# Fitting a nanobody to a Caulobacter GAF domain

How do you grip a protein surface where arginines, aspartates and aromatic rings sit side by side? Charged groups are comfortable in water and need well-placed partners to give it up, while rings and exposed backbone call for a close fit. That is the problem posed by this site on a GAF domain-containing protein from Caulobacter, and the binder here is a 123-residue nanobody. All structures and outcomes below come from a structure prediction model, with no experimental check.

Target sequence: MFIAQIYPARDVARVAALRRLEILDTPPTVEFDQIAWSAKTLFETSAAFVSFVDEDRQWFKARAGADMVETDRSASFCSHCIAYRNPLWIEDARDDPRVFDNPFVTGAPFIRFYAGAPIRDVDGWLLGTVCVIDTQPRAHDLRLETGLIALAGMASALLGG

Starting nanobody: QVQLVESGGGLAKPGGSLRLSCVATGTSISIYDAGWYRQAPGKDRELVAEINTDGIKPYADSVKGRFTISRDDAKNAVYLQMSDLKSEDTAVYYCNIEKYLPYVPGGGVVDYWGQGTRVTVSS

The two are predicted to dock like this:
Amino acid sequence: MFIAQIYPARDVARVAALRRLEILDTPPTVEFDQIAWSAKTLFETSAAFVSFVDEDRQWFKARAGADMVETDRSASFCSHCIAYRNPLWIEDARDDPRVFDNPFVTGAPFIRFYAGAPIRDVDGWLLGTVCVIDTQPRAHDLRLETGLIALAGMASALLGG
Amino acid sequence: QVQLVESGGGLAKPGGSLRLSCVATGTSISIYDAGWYRQAPGKDRELVAEINTDGIKPYADSVKGRFTISRDDAKNAVYLQMSDLKSEDTAVYYCNIEKYLPYVPGGGVVDYWGQGTRVTVSS
């Protein structure tokens, strides 16, 4: 299984920026929950998240259609999005060399489709994503991707911008 | 074949300024994200600033407001303007360029590093 690579010294600075926000392990809020539900509704997918990528885990500030609170960072699709530094669209995870053997692809919830857009703080650090997943493949759709980018921008604004 | 050559380091007094340059050969930097890192003796290398291909410029807290990163893709160069220098800025400064390769087995970052330029800030 591939682990998304970020140069260690850069990732130290990124994680420090995330932790300064003091958002990790905080209770759900209406604003972030609305973003996750808007993403799920827009894409008509099984689940959507507002995800933050910490040093060793990904933690979900908001969850729509799923109960998962966090995962190991090594299993995070969103870790590939922040390493890419761009919106990430995986039409079918079984065909993607980064994630085809990911435990959430080969076992429950049997992810096939993933799309994510990066969340940035005011200084430009990439802290996480607004993302959606589904068990059915999805061909790239520029309108939906644009909507996801807009939702990620709203999440970024909530971080203090 | 790809080479990065840093220059512009030297001795400065506290409160002074220096401009570091990093010139690449063997590739075009326009497709890479770029950054400056530094390493003081006995310490780990740390990020100073980066400049992404989209122009976003994260800075380390210790240099924010004092240092400015920039790039000139036509000159194949990355710059670090350092102002209000402090003794804790003393280090060897390294230029880096990198590109994420999303479809390479083993997870792919192509990166290149310069050999560094020394900056000494002393009273």

Numbering runs sequentially along each chain, without an antibody numbering scheme. At the start, the binder's Asp33, Glu50 and Glu98 form salt bridges with target Arg85, and the two glutamates also pair with target Arg10. The binder's CDR2 lies against target Arg120, Gly124 and Trp125, and its CDR3 reaches target Phe2, Ala83, Tyr84 and Arg98.

Each mutant is built on, and compared with, the best design so far, which we call the baseline. Substitutions are always in the binder.

## 1. P58Q

Pro58, in CDR2, packs against target Gly124 and Trp125. With glutamine there, predicted affinity is lower. The model cannot place the mutant confidently, so there are no new contacts to interpret. Proline's compact, rigid ring may suit this patch better than a flexible polar chain.

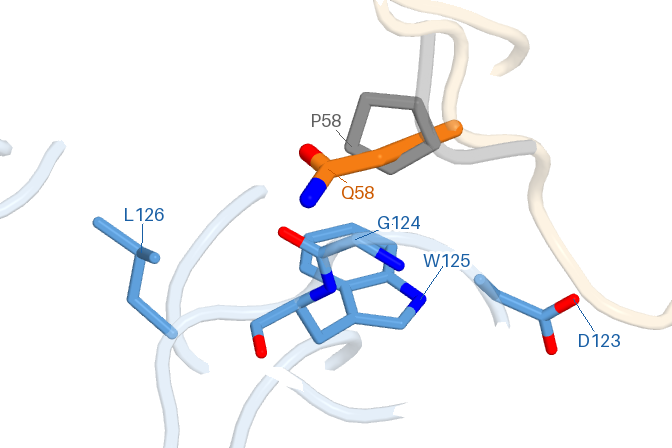
P58Q near target Asp123, Gly124, Trp125 and Leu126, with the old side chain gray, the new one orange and target residues blue. In every panel, a dashed line is a polar contact in that particular model; the text counts only contacts that most of the models share.

## 2. Y103G

Tyr103, in CDR3, only grazes target Pro97. Removing its side chain is predicted to improve binding greatly, and this mutant becomes the baseline.

Gly103 has just as little contact, and the binder's Pro102 loses a backbone hydrogen bond to target Arg98, so these contacts do not explain the gain. Glycine can adopt backbone angles that other residues avoid, which may let the loop settle more comfortably.

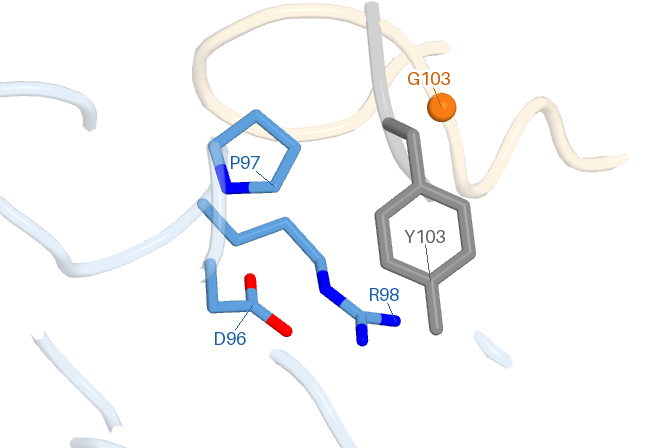
Y103G beside target Asp96, Pro97 and Arg98.

## 3. P105M

Further along CDR3, Pro105 rests on target Phe2. The methionine mutant ranks far lower. Met105 makes no consistent contact with the target, so the likely cost is giving up the Phe2 packing with nothing in exchange.

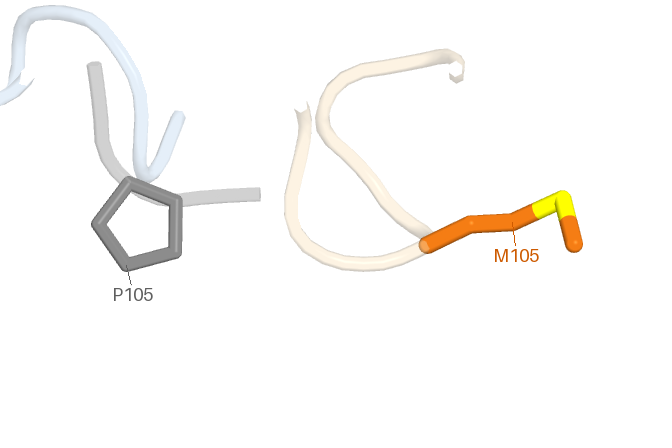
P105M, with the old binder laid onto the new pose and no target residue close enough to draw.

## 4. P58Q

Glutamine again replaces the proline that packs on target Gly124 and Trp125, now with Gly103 present. It comes out far behind in the prediction.

This time the pose can be read: Gln58 hydrogen-bonds to the backbone of target Gly124 and packs on Trp125. However, the binder's Asn52 loses its hydrogen bond to target Arg85, and its Ile56 comes away from target Arg120 and Gly124. The new bond seems to come at the expense of the rest of CDR2.

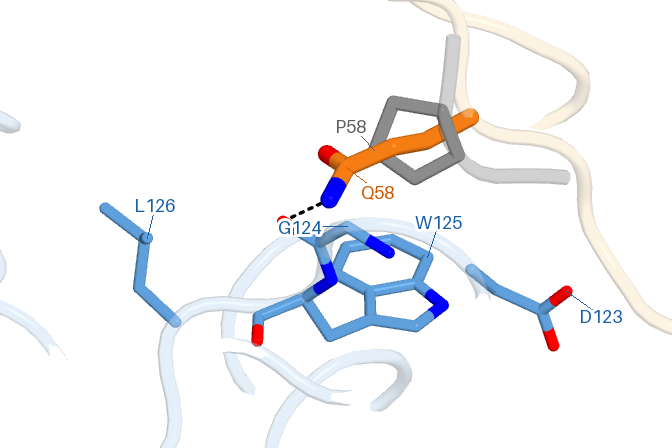
P58Q alongside target Asp123, Gly124, Trp125 and Leu126.

## 5. P58V/P105F

Two prolines change together: Pro58, against target Gly124 and Trp125, and Pro105, against target Phe2. The pair is predicted to be strongly deleterious, and no reliable pose emerges. Both replacements are nonpolar, so that property alone seems insufficient, though we cannot tell which one does the damage.

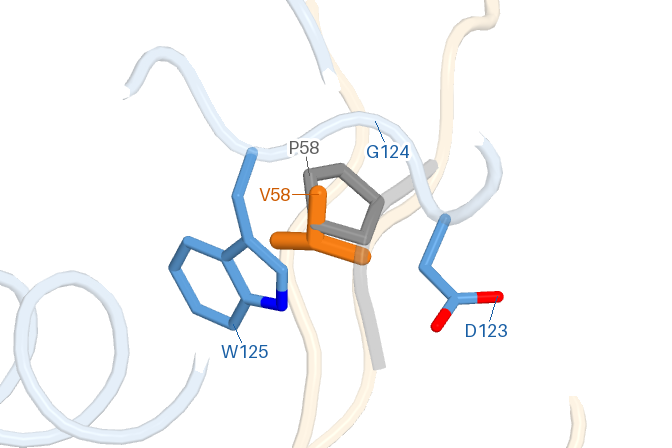
P58V with target Asp123, Gly124 and Trp125.

## 6. G107N

Gly107, in CDR3, lightly touches target Gln5 and Arg98. Asparagine here is predicted to impair binding. It only brushes target Phe2 and Gln5, while the binder's Pro105 loses its packing on Phe2. Adding a side chain may reshape the loop.

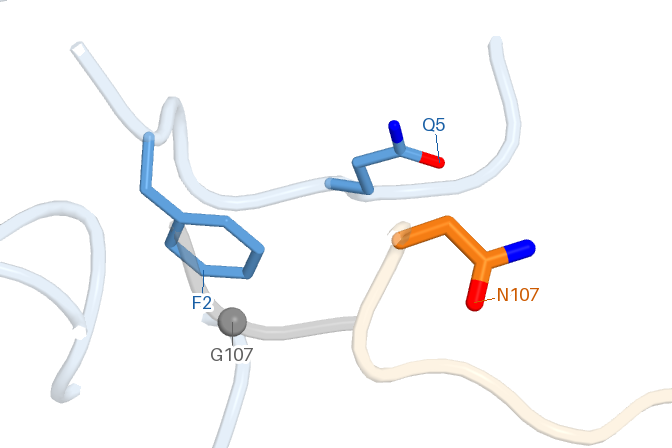
G107N near target Phe2 and Gln5, with the old binder laid onto the new pose.

## 7. P58R/Y100D

Pro58 sits on target Gly124 and Trp125. Tyr100, in CDR3, packs against target Ala83 and Tyr84 and, in this baseline, hydrogen-bonds to target Arg98. With charged residues at both positions, predicted affinity is much lower.

The pose is too uncertain to interpret. Losing two packing residues is a plausible cause, but their effects cannot be separated.

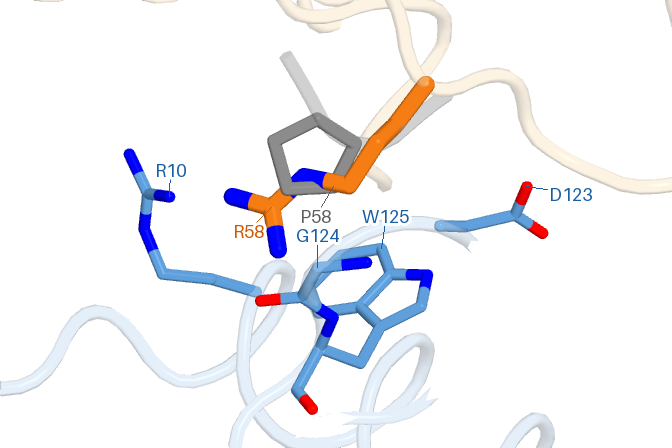
P58R with target Arg10, Asp123, Gly124 and Trp125.

## 8. I56F

Ile56, in CDR2, packs on target Arg120 and Gly124. The phenylalanine mutant ranks lower. Its ring packs against the same two residues, so the extra bulk finds no new partner, and the contacts leave the drop unexplained.

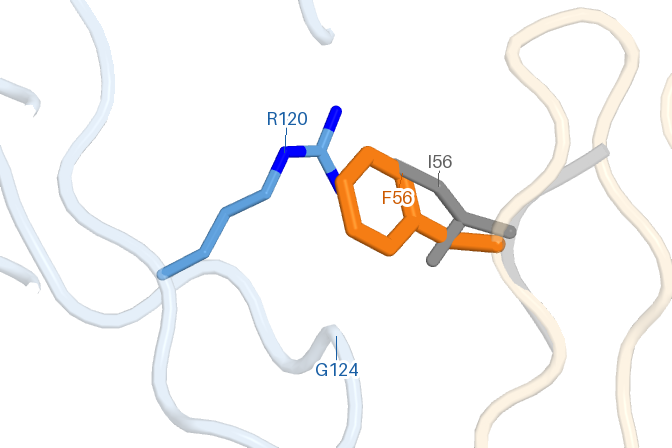
I56F next to target Arg120 and Gly124.

## 9. G107Q

Gly107, with its faint contacts to target Gln5 and Arg98, now becomes glutamine. The substitution is predicted to impair binding severely.

Gln107 hardly reaches target Phe2. The binder's Pro105 shifts from target Phe2 to Pro97, and its Tyr100 loses the hydrogen bond to target Arg98. Both amides tried at 107 disturb their neighbors, suggesting that the loop depends on glycine's small size or flexibility.

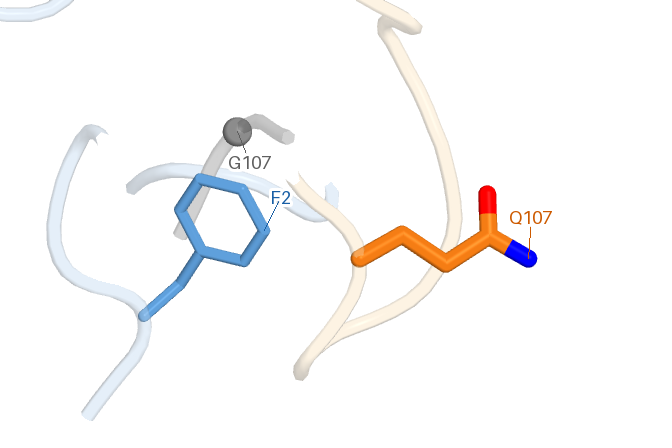
G107Q near target Phe2, with the old binder laid onto the new pose.

## 10. Y59I

Tyr59, in CDR2, makes only glancing contact with target Trp125. Isoleucine comes out behind in the prediction.

Ile59 just skims target Asp123 and Trp125, but contacts change elsewhere. The binder's Asp61 moves near the like-charged target Asp123, its Tyr100 trades the hydrogen bond to target Arg98 for packing, and its Pro105 leaves target Phe2. Tyr59 may help position the binder indirectly.

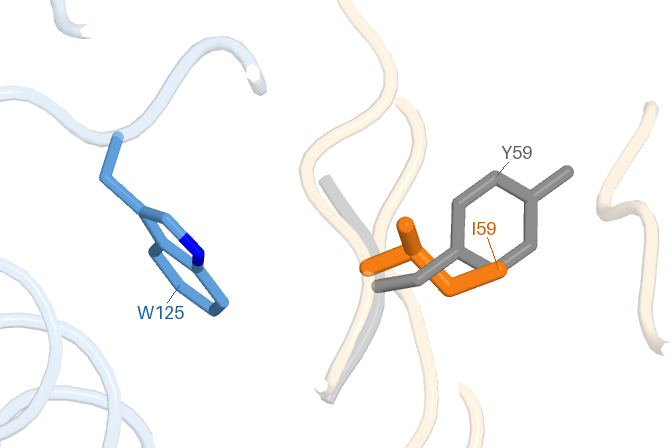
Y59I beside target Trp125.

## 11. P105R/V109R

In CDR3, Pro105 packs on target Phe2, while Val109 scarcely touches target Gln5. With arginine at both, predicted affinity is higher, and the double mutant becomes the baseline.

Arg105 packs on target Phe100 and forms a salt bridge with target Asp101, and Arg109 packs on target Tyr7. Arginine can lie against an aromatic ring while keeping its charge available, which may explain why it suits this region. The gains appear to outweigh a lost hydrogen bond from the binder's Asn52 to target Arg85, and the approach of its Asp61 to target Asp123. Neither substitution is tested alone, so the credit belongs to the pair.

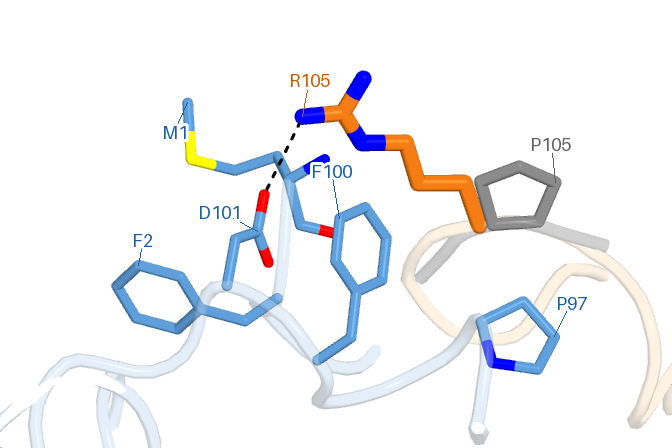
P105R among target Met1, Phe2, Pro97, Phe100 and Asp101.

## 12. N52E

Asn52, in CDR2, now has only marginal contact with target Arg85 and Arg120. Glutamate is predicted to be beneficial and joins the baseline. Glu52 packs on target Arg85 and forms salt bridges with both arginines. A negative charge probably complements this positive patch better than a neutral amide does.

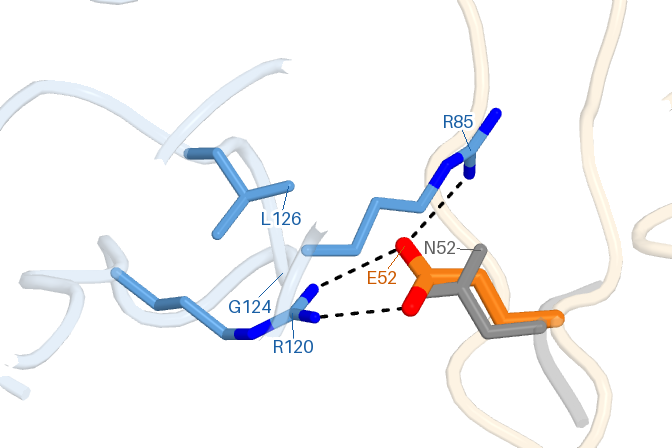
N52E with target Arg85, Arg120, Gly124 and Leu126.

## 13. Y59R/Y100R

Tyr59 brushes target Trp125, and Tyr100 packs on target Ala83 and Tyr84 while hydrogen-bonding to Arg98. Changing both to arginine gives a mutant that ranks far lower.

Arg59 still barely reaches the target. Arg100 loses the tyrosine's contacts and lies against target Arg85, bringing two positive charges together, and the binder's Gly106 loses a backbone hydrogen bond with target Pro97. Repulsion and lost packing are likely contributors, though Y59R may share the blame.

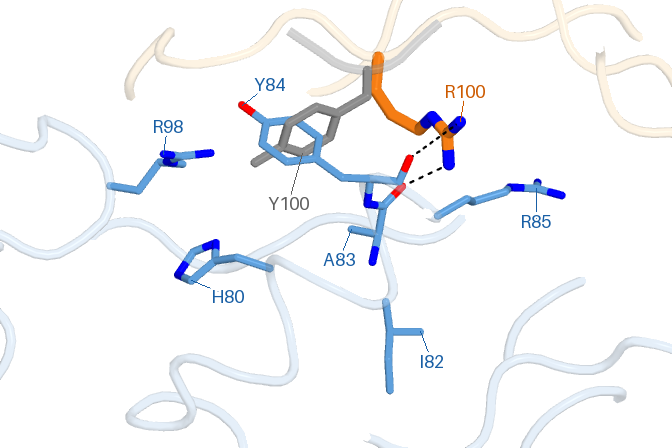
Y100R near target His80, Ala83, Tyr84, Arg85 and Arg98.

## 14. E52D

Glu52 packs on target Arg85 and pairs with both Arg85 and Arg120. Shortening it to aspartate is predicted to be about neutral, so the baseline keeps glutamate.

Asp52 retains only the salt bridge to target Arg120, while the binder's Tyr100 gains packing on target Arg98. Charge may matter more than length at 52, perhaps because Arg85 already has other acidic partners.

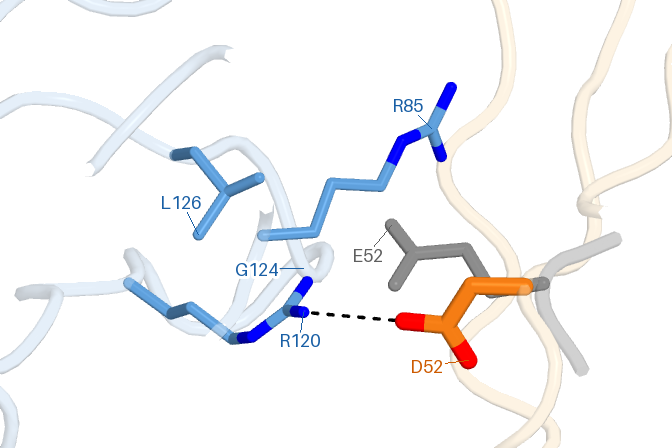
E52D with target Arg85, Arg120, Gly124 and Leu126.

## 15. Y100L/G108A

Both positions are in CDR3: Tyr100 contacts target Ala83, Tyr84 and Arg98, and Gly108 grazes target Gln5. The mutant comes out far behind in the prediction.

Leu100 keeps only the packing on target Tyr84, and Ala108 has no stable contact. The binder also loses packing of Glu52 on target Arg85 and of Arg105 on target Phe100, along with the Gly106 backbone bond to target Pro97. Leucine lacks tyrosine's flat ring and hydroxyl, and alanine may restrict the loop; either could be responsible.

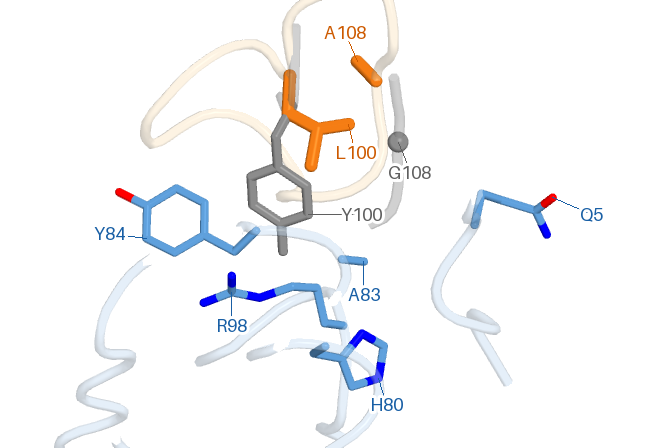
Y100L/G108A near target Gln5, His80, Ala83, Tyr84 and Arg98.

## 16. I56Y

Ile56, which lies against target Arg120 and Gly124, becomes tyrosine. Predicted affinity is essentially unchanged, and isoleucine stays.

Tyr56 packs on target Arg120 alone. The contacts do not reveal why it is tolerated when phenylalanine was not, and the baseline has changed between the two tests.

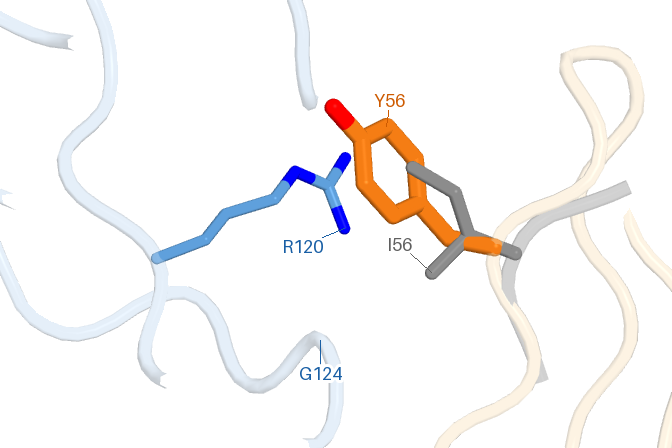
I56Y next to target Arg120 and Gly124.

## 17. P58Y

Tyrosine takes the place of Pro58 against target Gly124 and Trp125. The mutant ranks lower.

Tyr58 keeps both packing contacts and adds hydrogen bonds to target Arg120 and the Gly124 backbone. Yet the binder's Leu47 loses contact with target Ala13, and its Ile56 with target Gly124. As with glutamine, a larger side chain seems to make its own bonds while displacing its neighbors.

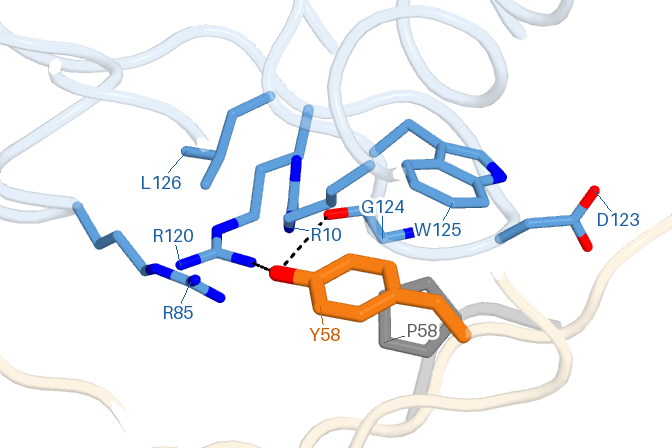
P58Y among target Arg10, Arg85, Arg120, Gly124 and Trp125.

## What this target wants from a binder

The best design is N52E/Y103G/P105R/V109R. It ranks far higher than the starting nanobody, and its interface is predicted with confidence.

Final sequence: QVQLVESGGGLAKPGGSLRLSCVATGTSISIYDAGWYRQAPGKDRELVAEIETDGIKPYADSVKGRFTISRDDAKNAVYLQMSDLKSEDTAVYYCNIEKYLPGVRGGGRVDYWGQGTRVTVSS

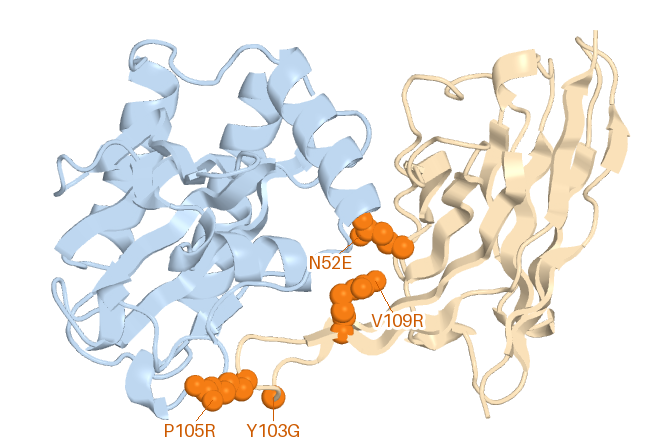
The whole final complex, with the target pale blue, the binder pale orange and side chains that differ from the start as orange spheres.

The predictions favor acidic side chains facing the target's arginines. The binder's Asp33, Glu50, Glu52 and Glu98 surround target Arg85, with Glu50 also reaching Arg10 and Glu52 reaching Arg120. Aspartate serves about as well at 52. In the framework, Asp61 pairs with target Arg20 and Lys64 with target Asp123, while Tyr37, Leu47 and Trp113 pack over target Tyr7, Ala9, Ala13 and Trp125. Of these binder positions, only 52 is varied, so the others are supported by modelled contacts alone.

In CDR2, the predictions favor proline at 58 against target Gly124 and Trp125, isoleucine or tyrosine at 56, and tyrosine at 59. In CDR3 they favor glycine at 103 and 107, where no side chain is needed, and the arginine pair at 105 and 109, facing target Phe100, Asp101 and Tyr7. The binder's Gly106 adds backbone hydrogen bonds to target Met1 and Pro97. Its Tyr100 looks worth keeping for the ring and hydroxyl it offers target Ala83, Tyr84 and Arg98, although it is only ever replaced in double mutants.

The predictions argue against replacing Pro58, adding an amide side chain at 107 and, more tentatively, placing positive charge beside target Arg85. They also suggest judging a substitution across the whole interface, since a new hydrogen bond can come with the loss of useful packing nearby.